# Nanobody mutations against a Cytophagales plasmid stabilization protein

Target, a plasmid stabilization protein from Cytophagales (possibly a single domain): MRLEIRYSPRARQEEIALLEYIVENFGVQKAKEIYSRIEKVLGLIAENPDMFKASKRKKGLRKCVFSEQTSIYYRVNASFIEVISFRPNKKNPNHFNI

Starting nanobody: QVQLQESGGGLVQAGGSLRLSCAASEHSSGINTVGWFRQAPGKEREFVAAIILLIGMTYYADSVKGRFTISRDNAKRTQYLQMSSLKPEDTAVYYCAASRGLFPSRSPETYDYWGQGTQVTVSS

Modelled complex:
């Protein structure tokens, strides 16, 4: 069963900031590649909501390590998946693995 | 307070072309995705095309690929849908839409602002 994806306001802003950063530092073509990869990963999560473990301590928050530089955080609700944030990993974003 | 206004709809014979336009109000800052949807009588509203403004990436429904082209004039805050090789199945009310987000570009839930719609009728 495939669930609908919905972004929190924070996730919208963080995805925009990520792509703006990539455009500025690595160019539009790389930004298109990253956007397509995000789209693909979120599609897999929509089809397999439980593929990443839920945290009991963080109210069911799930973490998808999207790349060495970025993780996607989400929760599964009864009718949809809520994308909570796109966060840089502990490493500096300038070390993006292109 | 973003207001969207479609124009360019009408009646056209099968095989013909139309160009739809959608203008946004002066308060359209923060728009990152624009798109077109359509709804035929008795059907659900369906995705037609979208463009991600920051990166220029475009998406099309399979049923319109190769026949429709979305474009954007950022200076005029206007998006366009060039429709060619029109079929009776393309008959619908066409809606422009705009979002402050980027994804999912095909989902109507992503779009924050909608126009009132313009009728396109393709006669056989």
């Amino acid at each position: 069963m495939r669930l609908e994806i919905r972004y929190s306001p924070r996730a919208r802003q963080e995805e925009i900031a990520l792509l703006e950063y990539i455009v500025e530092n690595f160019g539009v073509q790389k930004a298109k590649e990253i956007y397509s990869r995000i789209e693909k990963v979120l599609g897999l999560i929509a089809e397999n909501p439980d593929m990443f473990k839920a945290s009991k301590r963080k109210k069911g928050l799930r973490k998808c390590v999207f790349s060495e530089q970025t993780s996607i955080y989400y929760r599964v609700n009864a009718s949809f998946i809520e994308v909570i944030s796109f966060r840089p990993n502990k490493k500096n974003p300038n070390h993006f693995n292109i | 307070q973003v207001q969207l206004q479609e124009s360019g709809g009408g009646l056209v014979q099968a095989g013909g072309s139309l160009r739809l336009s959608c203008a946004a109000s002066e308060h359209s800052s923060g728009i990152n995705t624009v798109g077109w949807f359509r709804q035929a009588p008795g059907k659900e509203r369906e995705f037609v095309a979208a463009i991600i403004l920051l990166i220029g990436m475009t998406y099309y429904a399979d049923s319109v690929k190769g026949r429709f082209t979305i474009s954007r004039d950022n200076a005029k805050r206007t998006q366009y849908l060039q429709m060619s090789s029109l079929k009776p199945e393309d008959t619908a009310v066409y809606y422009c839409a705009a979002s402050r987000g980027l994804f999912p570009s095909r989902s109507p839930e992503t779009y924050d602002y909608w126009g009132q719609g313009t009728q396109v009728t393709v006669s056989s």

The target site combines a helical surface, including Arg12, Ile16, Leu19, Glu20, Tyr35 and Glu39, with strand residues Ile5 to Tyr7 and neighboring Glu4. All structures and binding effects here are computed, not measured. Numbering is sequential along each chain. Mutations are always in the nanobody, and each variant is compared with the baseline, the best design so far.

## p.Gly101Asn/p.Asp112Asn

In CDR3, Gly101 grazes target Arg12, while Asp112 forms a salt bridge with it. Predicted binding is reduced. Asn101 adds no real contact and neutral Asn112 loses the bridge, a plausible source of the cost.

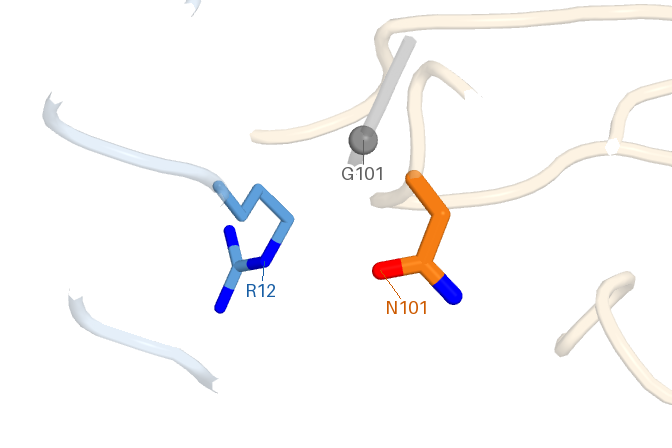
p.Gly101Asn beside target Arg12, with the old side chain gray, the new one orange and target residues blue. These views use one predicted model apiece and draw its polar contacts as dashes; the text goes by what most predictions agree on, which may be fewer bonds.

## p.Leu54Phe/p.Ile55Val

In CDR2, Leu54 rests against target Leu19, Glu20 and Val23, and Ile55 against target Lys32 and Tyr35. This variant is predicted to bind far worse. Its placement is too uncertain to interpret, though enlarging one side chain while shortening its neighbor may spoil the fit.

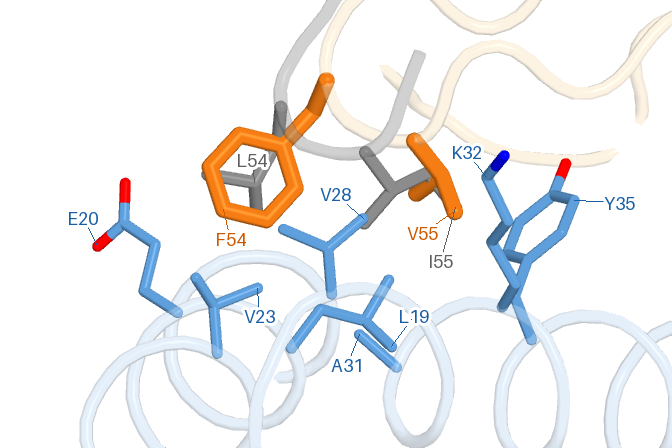
p.Leu54Phe/p.Ile55Val near target Leu19, Val23, Lys32 and Tyr35.

## p.Tyr59Gly/p.Asp112Ser

Tyr59 of CDR2 lies against target Tyr35 and Glu39, hydrogen bonding to the latter, while Asp112 pairs with target Arg12. Predicted binding is greatly reduced. Neither replacement holds a contact and the nanobody shifts, probably because separate polar anchors disappear together.

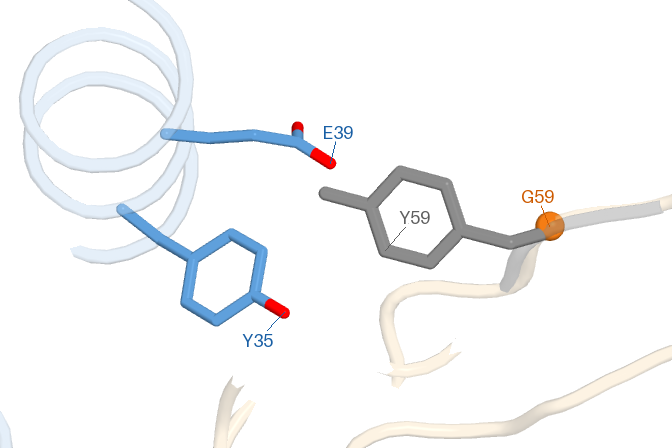
p.Tyr59Gly beside target Tyr35 and Glu39.

## p.Tyr59Asn/p.Ser99Ile

Tyr59 again gives up its ring beside target Tyr35 and Glu39, and Ser99 of CDR3 only brushes target Arg12. The pair is predicted to bind worse. Ile99 makes no lasting contact, and Asn59 hardly reaches either partner. Although polar, asparagine seems too short to replace tyrosine.

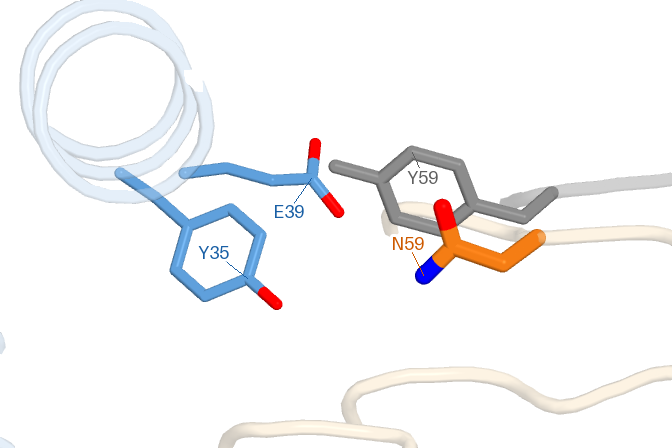
p.Tyr59Asn with target Tyr35 and Glu39.

## p.Ser99Asp/p.Gly101Asp

Both original residues sit at the fringe of target Arg12. Predicted binding is sharply reduced, and no reliable binding orientation emerges. Acids near arginine look attractive, but target Glu15 is also nearby, and replacing glycine could strain the loop.

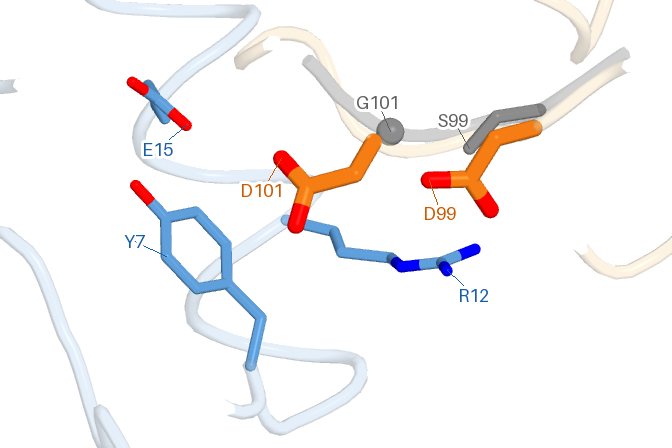
p.Ser99Asp/p.Gly101Asp laid onto the baseline pose near target Tyr7, Arg12 and Glu15.

## p.Gly101Pro/p.Phe103Met

Gly101 skims target Arg12, while Phe103 of CDR3 contacts target Ile5, Tyr7 and Glu39. The result is predicted to bind worse. Pro101 presses against Arg12, but Met103 retains only Tyr7. Nanobody Leu102 gains packing against target Tyr35 while losing its backbone hydrogen bond there and its contact with target Glu15. The Asp112 salt bridge also breaks, suggesting a distorted loop.

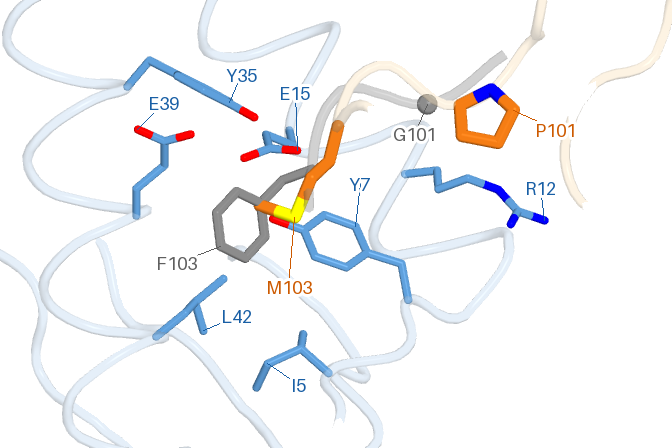
p.Gly101Pro/p.Phe103Met near target Ile5, Tyr7, Arg12 and Glu39.

## p.Arg100His/p.Thr110Arg

In CDR3, Arg100 lightly touches target Arg12 and Ile16, and Thr110 makes a backbone hydrogen bond to Arg12. Predicted binding is reduced. His100 stays peripheral. Arg110 bridges to target Glu4 and lies against like-charged target Arg6, but the backbone bond disappears, as does nanobody Phe103's contact with target Ile5. These losses may outweigh the new bridge.

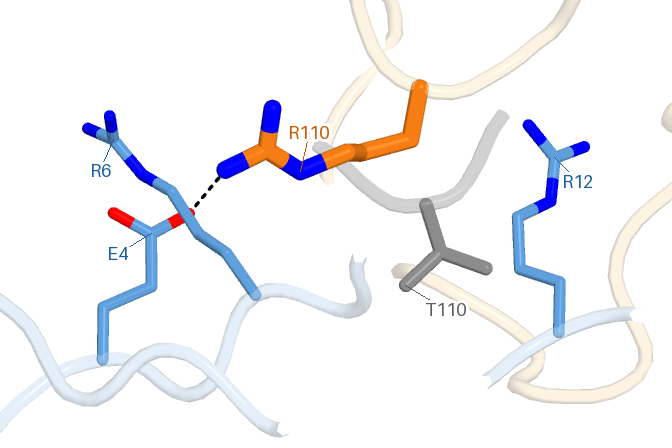
p.Thr110Arg among target Glu4, Arg6 and Arg12.

## p.Leu102Met/p.Phe103Leu

Leu102 covers target Glu15, Ile16 and Leu19 and makes a backbone hydrogen bond to target Tyr35. Phe103 meets target Ile5, Tyr7 and Glu39. Predicted binding is essentially unchanged, so the baseline stays. Only the glutamate contacts vanish, suggesting that the hydrophobic packing and backbone bond matter more.

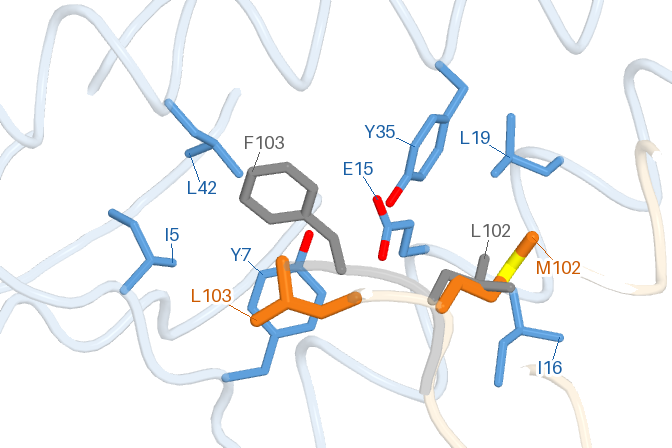
p.Leu102Met/p.Phe103Leu with target Ile5, Tyr7, Ile16, Leu19 and Tyr35.

## p.Ile52Tyr/p.Tyr59Leu

Ile52 of CDR2 and Tyr59 both lean on target Tyr35, and Tyr59 hydrogen bonds to target Glu39. This combination is predicted to bind much worse, with no dependable model of the complex. Leucine cannot supply that bond, and a ring at 52 may crowd Tyr35.

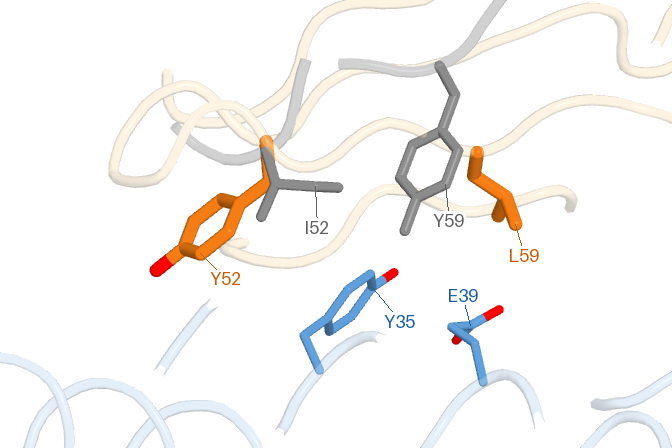
p.Ile52Tyr/p.Tyr59Leu around target Tyr35 and Glu39.

## p.Gly101Leu/p.Leu102Val

Gly101 borders target Arg12, and Leu102 spans target Glu15, Ile16 and Leu19. Predicted binding is heavily reduced, and the new contacts cannot be assigned. Every variant replacing Gly101 has fared worse, hinting that the loop needs its small size or flexibility, although none changes it alone.

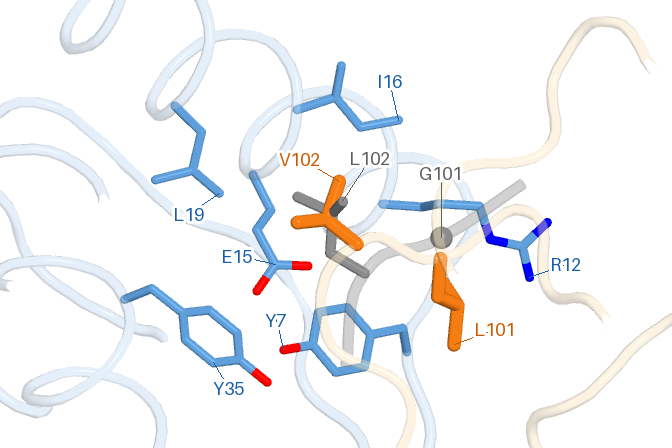
p.Gly101Leu/p.Leu102Val near target Arg12, Glu15, Ile16 and Leu19.

## p.Phe103Leu/p.Thr110Ser

Phe103 sits against target Ile5, Tyr7 and Glu39, while Thr110 bonds through the backbone to target Arg12. Predicted binding is about the same, and neither mutation is kept. Ser110 preserves the bond. Leu103 only brushes target Tyr7, Glu15 and Tyr35, and the contacts do not explain why this costs so little.

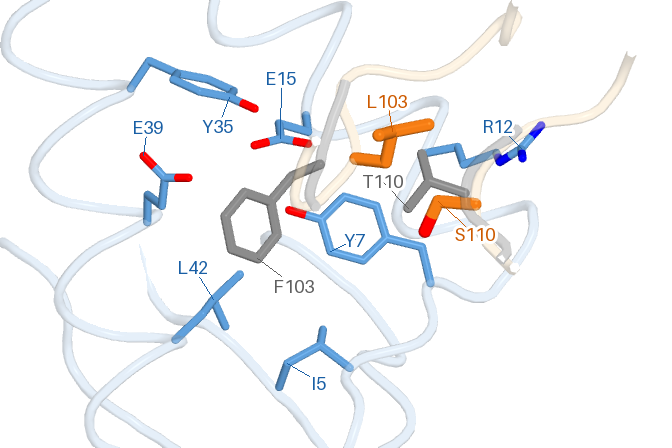
p.Phe103Leu/p.Thr110Ser with target Tyr7, Arg12, Glu15 and Tyr35.

## p.Asn32Lys/p.Phe103Tyr

Asn32 of CDR1 rests on target Ile16, and Phe103 on target Ile5, Tyr7 and Glu39. Predicted binding is improved, making this the baseline. Nanobody Lys32 keeps Ile16 and adds a salt bridge to target Glu20. Tyr103 keeps the old contacts and extends to target Tyr35 and Leu42. The charge pairing, the broader packing or both could be responsible.

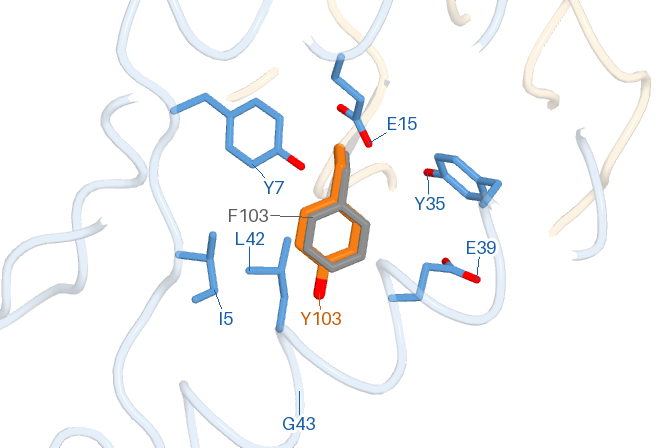
p.Phe103Tyr among target Ile5, Tyr7, Tyr35, Glu39 and Leu42.

## p.Leu102Val/p.Glu109Arg

Leu102 touches target Glu15, Ile16 and Leu19 and bonds to target Tyr35, while Glu109 of CDR3 sits near like-charged target Glu4. The variant is predicted to bind better, and both mutations carry forward.

Arg109 turns likely repulsion into a salt bridge with Glu4 and lies against target Arg6, despite their shared charge. Val102 contacts Leu19 and Tyr35 without the backbone bond. Nanobody Tyr59 loses its packing with Tyr35, and Pro104 with target Ile5. Charge reversal is the likelier benefit, though it is not isolated. Valine's tolerance here also casts suspicion on Leu101 in the earlier pairing.

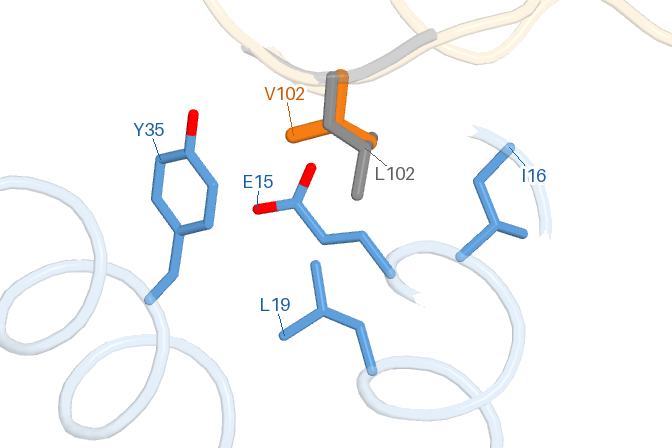
p.Leu102Val with target Glu15, Ile16, Leu19 and Tyr35.

## p.Lys32Arg/p.Thr110Lys

Nanobody Lys32 contacts target Ile16 and Glu20, and Thr110 makes its backbone bond to target Arg12. Predicted binding is strongly reduced. Arg32 preserves the packing and salt bridge, and Val102 regains its bond to target Tyr35. However, Lys110 has no stable partner, and nanobody Arg109 slips off target Arg6. Position 110 is the likelier culprit, since both long, positive replacements there forfeit the bond that serine keeps.

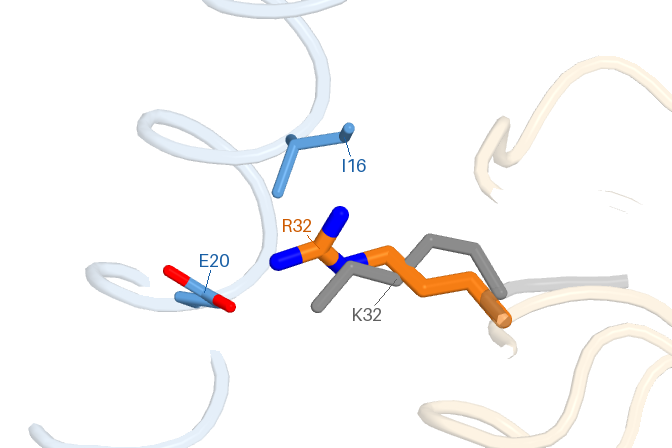
p.Lys32Arg beside target Ile16 and Glu20.

## p.Arg100Leu/p.Pro104Tyr

Arg100 grazes target Arg12 and Ile16, while Pro104 of CDR3 has no persistent contact in this baseline. The pair is predicted to bind better and becomes the baseline. Leu100 remains peripheral, but Tyr104 and Val102 both gain backbone hydrogen bonds to target Tyr35. Replacing proline frees a backbone NH and may let the loop settle. Removing positive charge near Arg12 could also help.

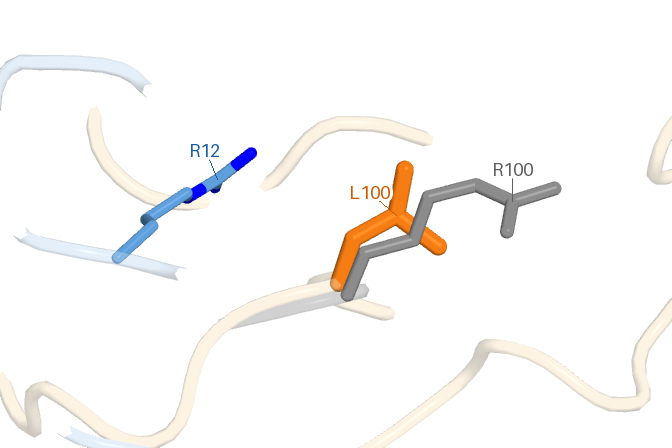
p.Arg100Leu beside target Arg12.

## p.Leu54Gln/p.Tyr59Val

Leu54 covers target Leu19, Glu20 and Val23, and Tyr59 hydrogen bonds to target Glu39. Predicted binding is reduced by a wide margin. Both replacements make only glancing contact. Nanobody Ile55, Met57 and Tyr103 pick up target Ala31, Ser36 and Arg12, respectively, but the salt bridge to Glu20, Val102's backbone bond and Tyr103's contact with target Ile5 are lost. Weakening CDR2 apparently unsettles the other loops.

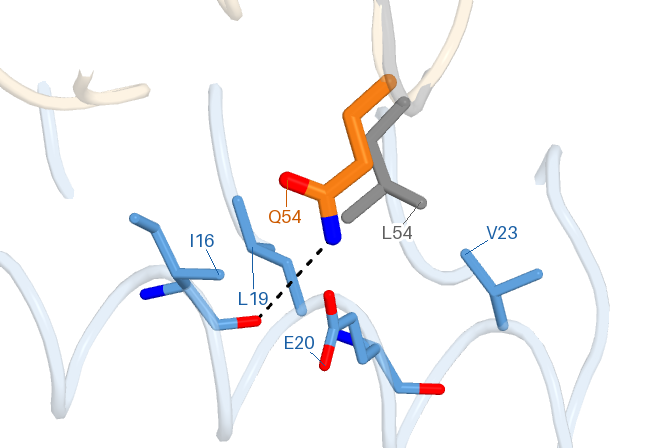
p.Leu54Gln near target Ile16, Leu19, Glu20 and Val23.

## The resulting design

The best design carries p.Asn32Lys/p.Arg100Leu/p.Leu102Val/p.Phe103Tyr/p.Pro104Tyr/p.Glu109Arg. It is predicted to bind far better than the starting nanobody, with a confidently modelled interface.

Final sequence: QVQLQESGGGLVQAGGSLRLSCAASEHSSGIKTVGWFRQAPGKEREFVAAIILLIGMTYYADSVKGRFTISRDNAKRTQYLQMSSLKPEDTAVYYCAASLGVYYSRSPRTYDYWGQGTQVTVSS

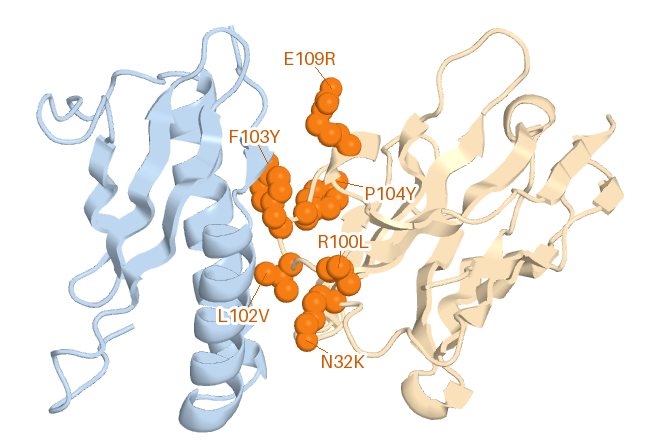
The final complex, with the target pale blue, the nanobody pale orange and mutated side chains as orange spheres.

## What this target wants

The predictions favor hydrophobic coverage of the target's helices: nanobody Leu54 against Leu19 and Val23, Ile52, Ile55 and Met57 around Tyr35, and a nonpolar residue at 102 against Ile16 and Leu19. Nanobody Tyr103 covers target Ile5, Tyr7 and Leu42, while the backbone at 102 and 104 bonds to target Tyr35.

Around that core, they favor matched polar partners: nanobody Lys32 for target Glu20, Arg109 for Glu4, Asp112 for Arg12 and Tyr59 for Glu39.

Because mutations come in pairs, individual assignments remain inferences. With that caveat, the predictions argue against replacing nanobody Gly101, Tyr59 or Asp112, putting an aromatic or polar residue at 54, or placing a long, positive side chain at 110.